# An antibody Fv against a FeoA-like protein

A proline flanked by a histidine and an aspartate marks the N-terminal loop of the target, a ferrous iron transporter FeoA-like domain-containing protein from Marispirochaeta. The starting Fv lay across this loop and a neighbouring pair of prolines. Every structure and binding effect described here was computed, not measured.

Target: MESGINHPDHQLISLADVPPGAEVRIRSLRGGRGMRQRLLDLGVVPGEKIRVIRGGRGMPHVLMVKTSKIMLGHGIVRHILVSLSSSEDPPEEQN

Starting design: VH: QVQLQESGPGLVAPSQSLSITCTVSGFSLADHNVNWVRQPPGKGLEWLGMIKKSGSTYYNSALKSRLSISKDNSKSQVFLKMNSLHTDDTARYYCARDVNRIMAYWGQGTTVTVSS VL: DIVLTQSPASLSASVGETVTITCRASGNIDNYLAWYQQKQGKSPQLLVYYARNLADGVPSRFSGSGSGTQYSLKINSLQPDDFGSYYCQHSGSKSWTFGGGTKLEIK

Computed backbone of the complex, before any changes:
Amino acid sequence: MESGINHPDHQLISLADVPPGAEVRIRSLRGGRGMRQRLLDLGVVPGEKIRVIRGGRGMPHVLMVKTSKIMLGHGIVRHILVSLSSSEDPPEEQN
Amino acid sequence: QVQLQESGPGLVAPSQSLSITCTVSGFSLADHNVNWVRQPPGKGLEWLGMIKKSGSTYYNSALKSRLSISKDNSKSQVFLKMNSLHTDDTARYYCARDVNRIMAYWGQGTTVTVSS
Amino acid sequence: DIVLTQSPASLSASVGETVTITCRASGNIDNYLAWYQQKQGKSPQLLVYYARNLADGVPSRFSGSGSGTQYSLKINSLQPDDFGSYYCQHSGSKSWTFGGGTKLEIK
């Protein structure tokens, strides 16, 4: 029996397609060197985990990167490729 | 290679309890969530509940009073217990791993028949 | 709790046709909507996640769309291997639910 054929753990998707509340891992930054450097300076680096706080297709995204919130426009966000790493879930709410 | 495998009793009498074990491999229960889903013969899928990597549990509200989900991380096992069985609880029972609320890895399921 | 109303409940179509299955949510689900295919006697298999992202290995003739409370799965150029049951599914923060399913039979 084939296993794993529909397994998004290693699949890359655009950050623009990640709904609010999801935590993802940066895999690739597409674009010119200037944009890539600015993203790296903001902590948007390959291997880094980030959480989408607000966003939607065609809308600006608010991201949690470490302890800081940053806002990126759709034109930038669509060039950020992420994976749905399974290493962590969002912190659970306290009772 | 991520795998999940359910093991259950097969046949159980009404009013008794059901216990199913989901044995996982290729990933750690300390890092991943597991869901339980059932499917009565010829019917649709029904979400039963989940246990998060933290150990927190959430249940289908209609079944919550009869369900208990637990796990043992060191044994790579997740447990489903359902009390006060009815014949309507006859179904194929699945466990599935989720990542960011996505269930991509499913077990093959185990059939449980509730009958006198 | 969110309720998913999936339609149609059953559908017959010929190879080569295009079909659309719909899933309506009782409230906004923020694109936390997945589609599964289930063939007789097998476990469900993920087709689409986050409303429109194809799972790895799923043919591009499948597509998901929608937002808010209205979602659809479209299958272009139906193939014999596509018959079976299809389920939409919402994954909330504390409660998950499936649509009632659509049985797709090939004429």
């Amino acid at each position: 029996m084939e296993s794993g054929i529909n397994h998004p753990d290693h699949q890359l998707i655009s950050l623009a397609d990640v709904p609010p509340g999801a935590e993802v891992r940066i895999r690739s930054l597409r674009g010119g060197r200037g944009m890539r450097q600015r993203l790296l300076d903001l902590g948007v680096v390959p291997g880094e985990k980030i959480r989408v706080i607000r966003g939607g297709r065609g809308m600006p995204h608010v991201l949690m990167v470490k302890t800081s919130k940053i806002m990126l426009g759709h034109g930038i966000v669509r060039h950020i490729l992420v994976s749905l790493s399974s290493s962590e879930d969002p912190p659970e709410e306290q009772n | 290679q991520v795998q999940l495998q359910e093991s259950g009793p097969g046949l159980v009498a009404p009013s008794q309890s059901l216990s199913i074990t989901c044995t996982v491999s290729g990933f750690s229960l300390a890092d991943h969530n597991v869901n339980w889903v059932r499917q009565p013969p010829g019917k649709g899928l029904e979400w039963l509940g989940m246990i998060k990597k933290s150990g927190s549990t959430y249940y289908n509200s209609a079944l919550k009073s009869r369900l208990s989900i637990s796990k043992d991380n060191s044994k790579s096992q997740v447990f489903l217990k359902m009390n006060s069985l009815h014949t309507d609880d006859t179904a194929r029972y699945y466990c599935a791993r989720d990542v960011n609320r996505i269930m991509a890895y499913w077990g093959q399921g185990t059939t449980v028949t509730v009958s006198s | 709790d969110i309720v998913l109303t999936q339609s149609p409940a059953s559908l017959s179509a010929s190879v080569g046709e295009t079909v659309t299955i719909t899933c309506r949510a009782s409230g906004n689900i923020d694109n936390y909507l997945a589609w599964y295919q289930q063939k007789q006697g097998k476990s469900p298999q993920l087709l689409v996640y986050y409303a429109r992202n194809l799972a790895d290995g799923v043919p591009s003739r499948f597509s998901g769309s929608g937002s808010g409370t209205q979602y659809s799965l479209k299958i272009n150029s139906l193939q014999p291997d596509d018959f079976g049951s299809y389920y939409c599914q919402h994954s909330g923060s504390k409660s998950w639910t499936f649509g009632g399913g659509t049985k797709l039979e090939i004429k």

Numbering runs sequentially along each chain. Antibody residues are marked heavy or light, and each round was compared with the incumbent, the best design up to then.

## Light framework and heavy CDR3

Round 1 tried heavy N33->S + light Y49->K. Heavy N33 had no steady contact, while light Y49 packed on target P8, Q11, I13 and L84 and hydrogen-bonded to Q11. The predicted effect on affinity was detrimental. Lysine kept the hydrogen bond but lost the packing, probably because a thin, charged chain cannot cover the surface a ring does.

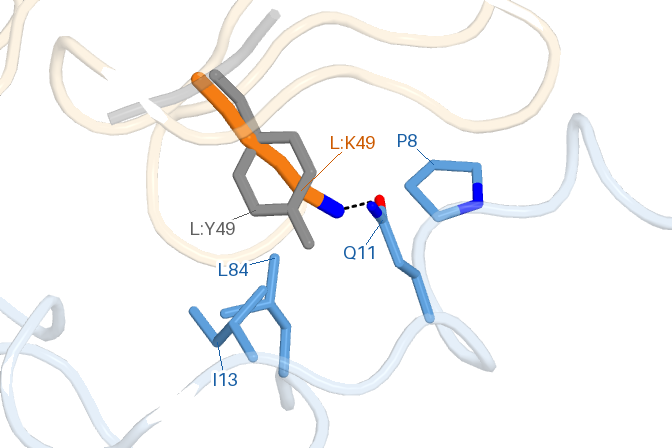
Light Y49->K near target P8, Q11, I13 and L84, with the old side chain gray, the new one orange and target residues blue. In every panel, a dashed line is a polar contact in that particular model; the text counts only contacts that most of the models share.

Round 2 introduced heavy N100->K + light S93->R. The asparagine hydrogen-bonded to the backbone of target E23, and the serine had no steady partner. Engineered into the starting design, the pair tightened predicted binding and gave a new incumbent. The pose shifted: heavy K100 lay against target L84, and heavy V99 and Y105 reached target D9. Light R93 made no steady contact, and neither mutation could be credited alone.

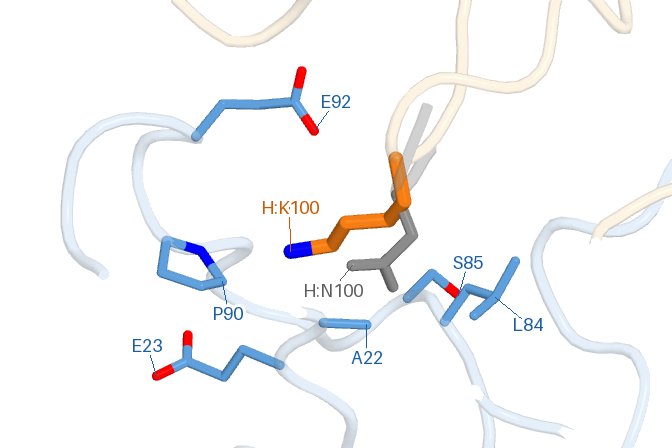
Heavy N100->K beside target E23, L84 and S85.

## Light CDR2 and the surrounding tyrosines

Round 3 made heavy S54->G + light R52->G. The serine had no steady contact; the arginine rested on target D17 and on the like-charged target R57. The computed consequence for complex formation was a large loss, with no reliable pose. Removing a positive side chain beside D17 may have mattered, as may the flexibility glycine added to both loops.

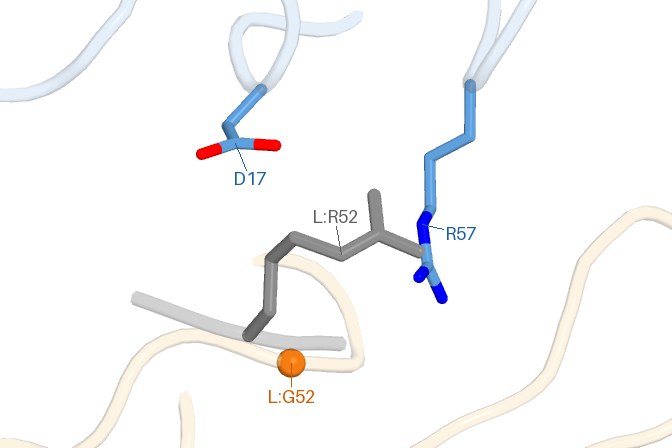
Light R52->G with target D17 and R57.

Round 4 tested heavy Y105->K + light Y49->A. Heavy Y105 packed against and hydrogen-bonded to target H7 and D9, and light Y49 covered target P8, Q11 and I13. The pair appeared highly detrimental to predicted binding. The Fv could not be placed confidently, plausibly because both rings holding the N-terminal loop were gone.

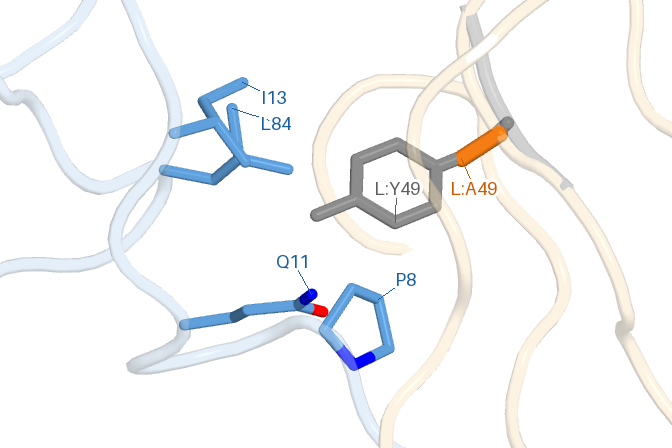
Light Y49->A, overlaid on the earlier pose, near target P8, Q11, I13 and L84.

Round 5 combined heavy K52->P, at a lysine salt-bridged to target E92, with light Y49->D, at the same tyrosine. The expected effect on affinity was severely detrimental, and no dependable complex emerged. Aspartate is short and charged for a largely nonpolar patch, while proline removed the bridging charge and may have distorted its loop.

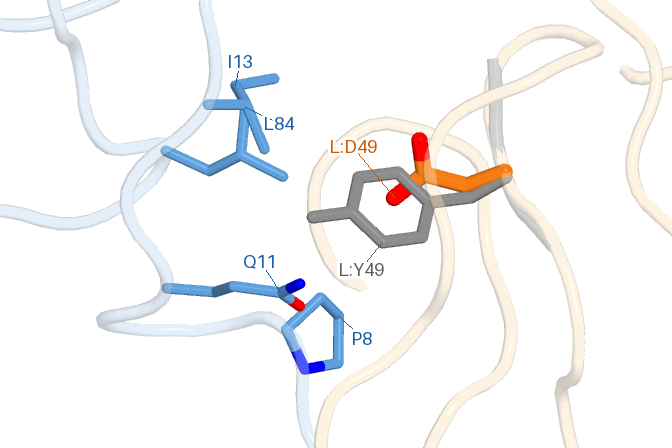
Light Y49->D, superimposed on the earlier pose, with target P8, Q11, I13 and L84.

Round 6 tried heavy I102->W + light Y32->S. The isoleucine grazed target P8 and L84; the tyrosine packed on target P19 and hydrogen-bonded to the backbone of P20 and A22. In the incumbent, these mutations greatly loosened modelled binding and left the pose unresolved. Serine probably could not reach that backbone, and tryptophan may have crowded the interface.

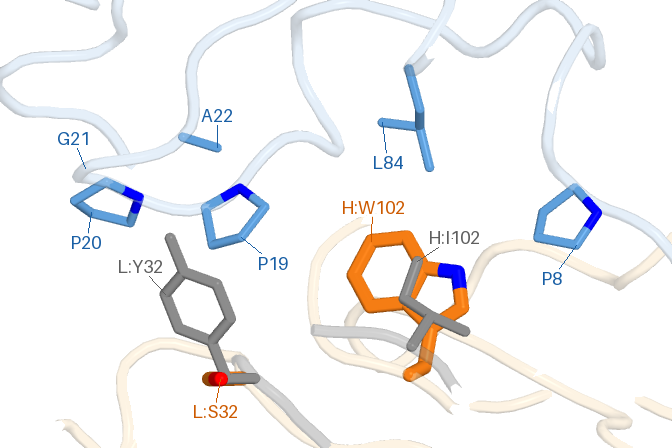
Light Y32->S + heavy I102->W, laid onto the earlier pose, with target P8, P19, P20, A22 and L84.

Round 7 paired heavy N33->G, at a position without steady contact, with light Y50->I, whose ring lay on target P19 and L84. For complex formation, the prediction was a large loss. No trustworthy pose remained, perhaps because a branched side chain could not span those residues, although the glycine may have contributed.

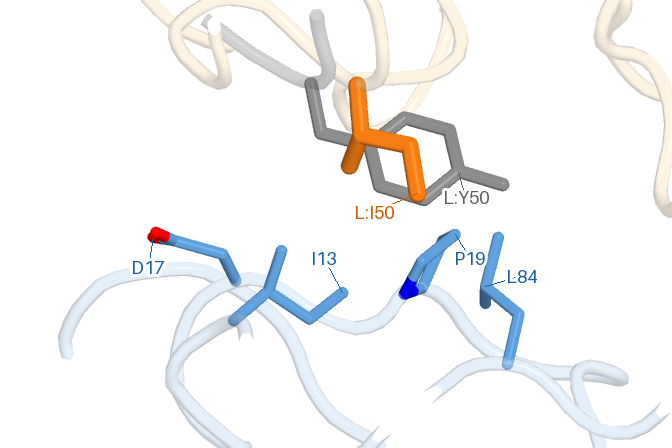
Light Y50->I near target I13, D17, P19 and L84.

## The heavy-chain loops

Round 8 made heavy K100->N + light S95->T. The lysine packed on target L84, and the serine had no steady partner. The pair appeared inconsequential for predicted binding, so the incumbent stayed. In a shifted pose, asparagine hydrogen-bonded to the backbone of target E23 and S85, while heavy V99 left target D9 and L84. This reversion suggested that lysine was not essential to the gain in round 2.

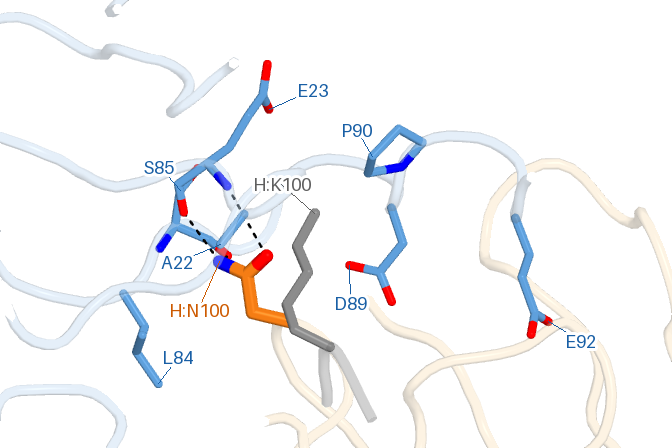
Heavy K100->N beside target E23, L84 and S85.

Round 9 tested heavy K53->D + heavy A104->S. The lysine brushed target D89 and E92, and the alanine sat on target P8. The computed effect on affinity was detrimental. Heavy S104 kept P8 and added a backbone hydrogen bond to target H7, but heavy Y105 lost target D9. Heavy D53 made no steady contact and may have been repelled by the target's acidic tail.

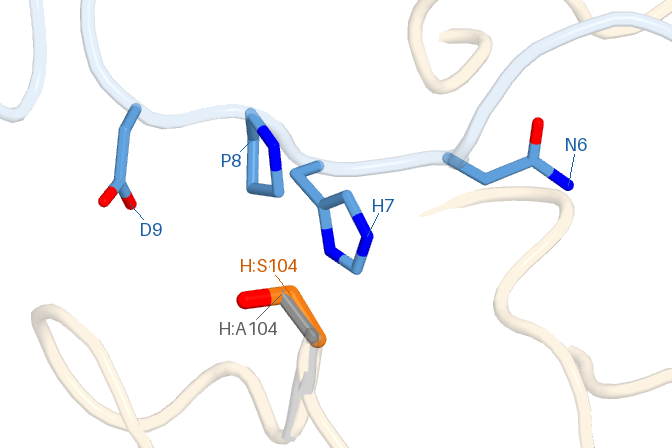
Heavy A104->S with target N6, H7, P8 and D9.

## The light-chain face

Round 10 introduced light Y32->R + light Y49->V, at the rings over target P19 and over target P8, Q11 and I13. Built into the incumbent, the pair was predicted to loosen binding sharply. Arginine kept P19 and the bond to the P20 backbone but lost A22, and valine merely packed on Q11. Neither seemed to reproduce tyrosine's combination of a broad face and a hydroxyl.

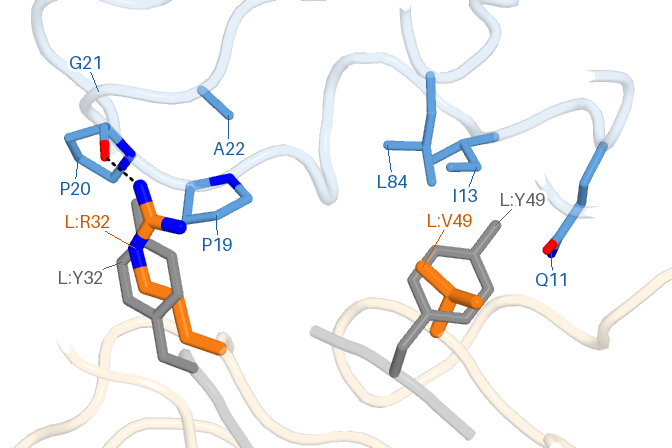
Light Y32->R + light Y49->V with target Q11, I13, P19, P20 and A22.

Round 11 tried light Y32->F + light Y50->F. Both tyrosines touched target P19; light Y32 also bonded to the target backbone, and light Y50 touched target L84. The modelled consequence for the complex was a large loss, with no credible pose. Only the hydroxyls had been removed, which pointed to the light Y32 hydrogen bonds, though that mutation was not tested alone.

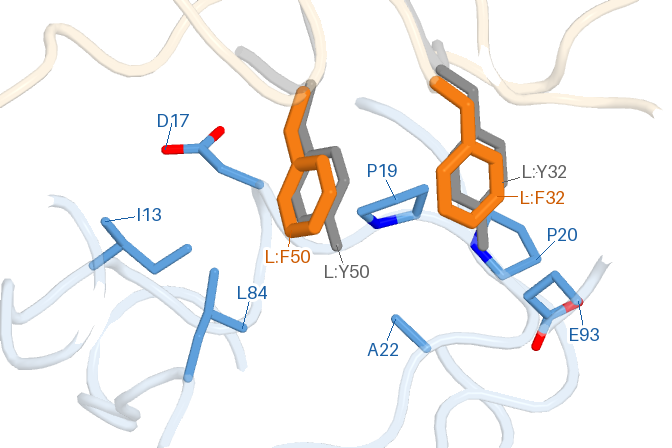
Light Y32->F + light Y50->F near target P19, P20, A22 and L84.

Round 12 made light N53->I + light A55->V. The asparagine packed on target I13 and hydrogen-bonded to the D17 backbone, and the alanine touched target N6. The pair appeared beneficial to predicted binding and was carried forward. As the pose shifted, light I53 packed on I13 and D17, light V55 grazed target I5, N6 and Q11, and light D56 gained a hydrogen bond to Q11. Added nonpolar coverage may have outweighed the lost polar contacts, including that of heavy Y105 with target D9.

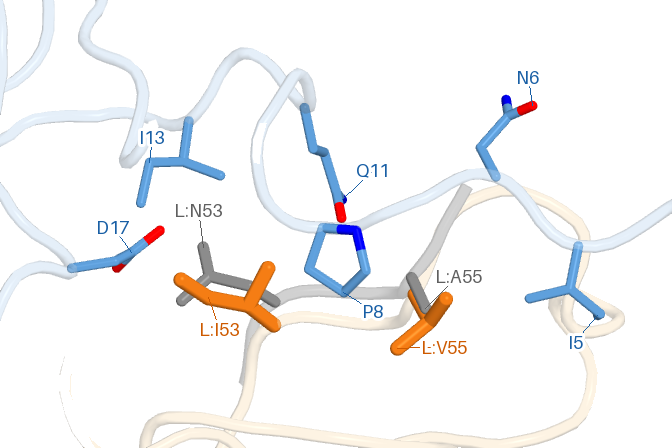
Light N53->I + light A55->V with target I5, N6, Q11, I13 and D17.

## The rim and heavy CDR3

Round 13 tested heavy H32->Y + light K94->L, where neither residue had a steady contact. The predicted effect on affinity was detrimental. The tyrosine reached target S86 and the leucine skimmed target N95, while light Y32 lost its packing on target P20. Contacts at the edge may have come at the expense of a central one.

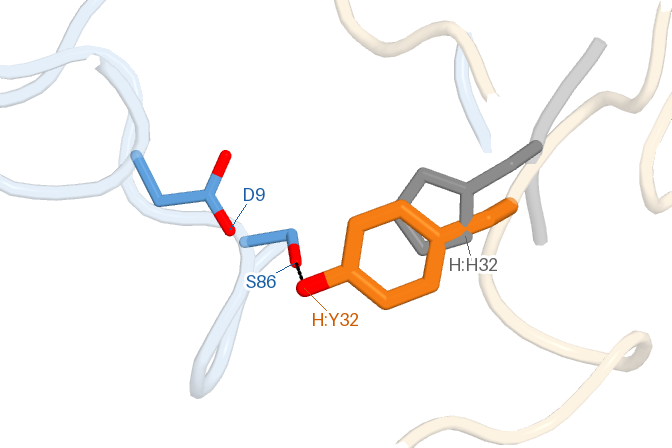
Heavy H32->Y near target D9 and S86.

Round 14 made heavy V99->I alone, at a valine that packed on target D9. This mutation tightened computed binding, and the variant became the incumbent. Isoleucine kept D9 and also reached target L84, so its extra carbon probably filled space between them.

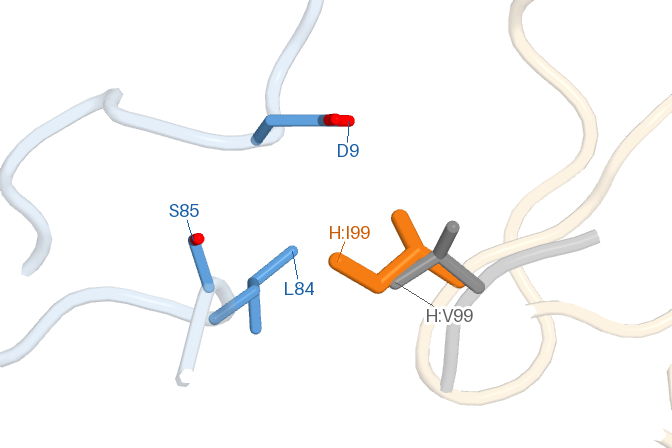
Heavy V99->I with target D9, L84 and S85.

Round 15 combined light D30->Y + light Y49->N. The aspartate grazed target P19 and P20; the tyrosine packed on target P8 and Q11 and hydrogen-bonded to Q11. The expected consequence for complex formation was a large loss, and the pose was unreliable. Asparagine probably lacked the ring's reach and surface, though the added bulk at light 30 could also have interfered.

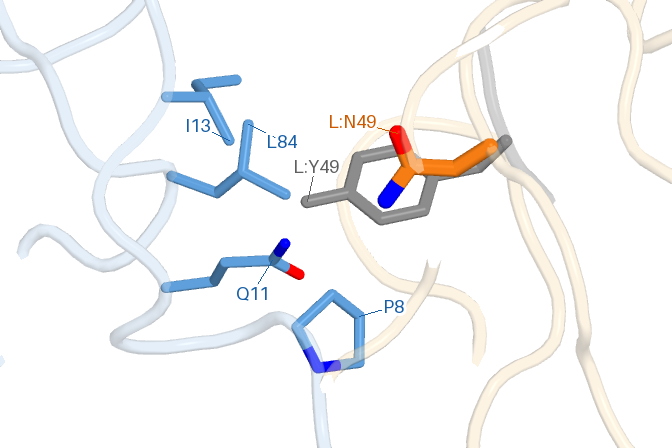
Light Y49->N, overlaid on the earlier pose, near target P8, Q11, I13 and L84.

## Light CDR1, heavy CDR1 and light CDR2

Round 16 tried light D30->Q, at that same glancing contact. It appeared inconsequential for modelled binding and was not adopted. Glutamine likewise only brushed target P19 and P20, suggesting that the negative charge mattered little.

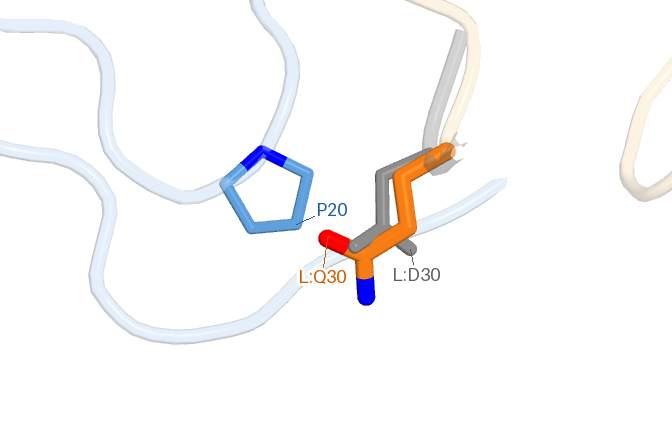
Light D30->Q beside target P20.

Round 17 repeated heavy H32->Y + light K94->L on the newer incumbent, where both positions again lacked steady contacts. The computed effect on affinity was strongly detrimental. The pose moved, the tyrosine grazed target D9, and the leucine found no steady partner. Heavy I99 lost target D9 and L84, and heavy Y105 lost its bond to target H7, so the new ring may have displaced heavy CDR3.

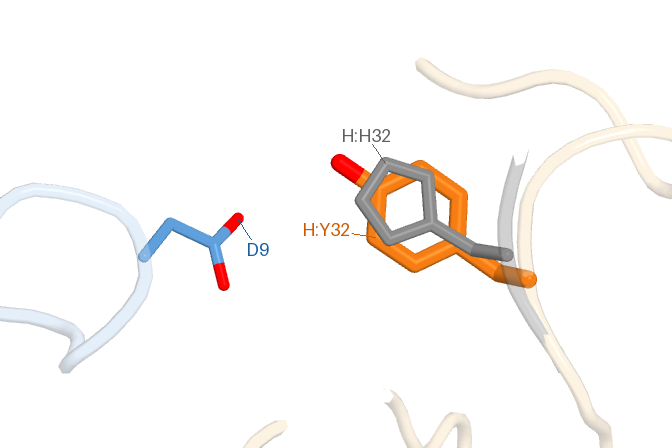
Heavy H32->Y near target D9.

Round 18 made light R52->K, where arginine packed on target D17 and formed a salt bridge with it. The mutation was predicted to preserve binding, and the incumbent stayed. Lysine made the same contacts, suggesting that either long, positive side chain served.

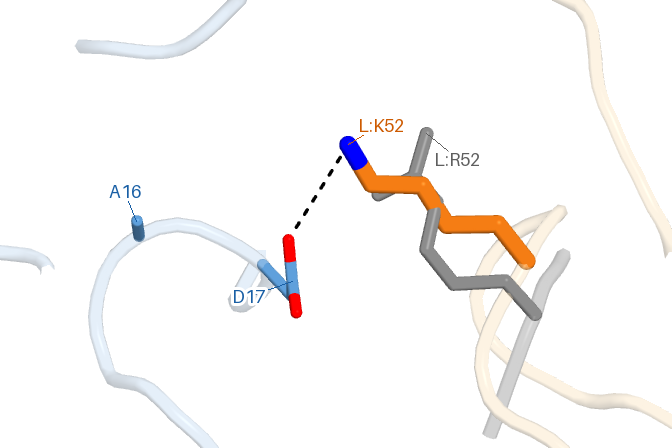
Light R52->K with target A16 and D17.

## What the target wants

The best design came from round 14 and carried heavy V99->I + heavy N100->K + light N53->I + light A55->V + light S93->R. It was predicted to bind far better than the start, with a confidently modelled interface.

Final design: VH: QVQLQESGPGLVAPSQSLSITCTVSGFSLADHNVNWVRQPPGKGLEWLGMIKKSGSTYYNSALKSRLSISKDNSKSQVFLKMNSLHTDDTARYYCARDIKRIMAYWGQGTTVTVSS VL: DIVLTQSPASLSASVGETVTITCRASGNIDNYLAWYQQKQGKSPQLLVYYARILVDGVPSRFSGSGSGTQYSLKINSLQPDDFGSYYCQHSGRKSWTFGGGTKLEIK

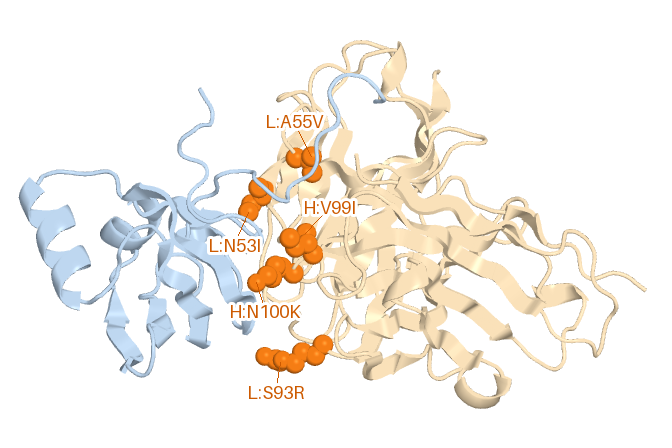
The final complex, with the target pale blue, the Fv pale orange and side chains that differ from the start as orange spheres.

The predictions favor tyrosines at light 49 over target P8 and Q11, light 32 against target P19 and P20 and the nearby backbone, light 50 over target P19 and L84, and heavy 105 at target H7. Every variant replacing one fared worse, although each carried a second mutation.

Around these rings, the models favor isoleucine at heavy 99 between target D9 and L84, and the aliphatic pair light I53 and V55 near target I13 and N6. Positive side chains suit the target's aspartates: heavy R97 at D9, and arginine or lysine at light 52 for D17. Light L54 and D56 add hydrogen bonds to target Q11, while heavy 100 and light 30 appear to allow some variation.

The predictions argue against shrinking the tyrosines or removing the light 32 and 50 hydroxyls together. They also disfavor heavy H32->Y + light K94->L, and the tested pairs that put glycine, proline or aspartate into heavy CDR2.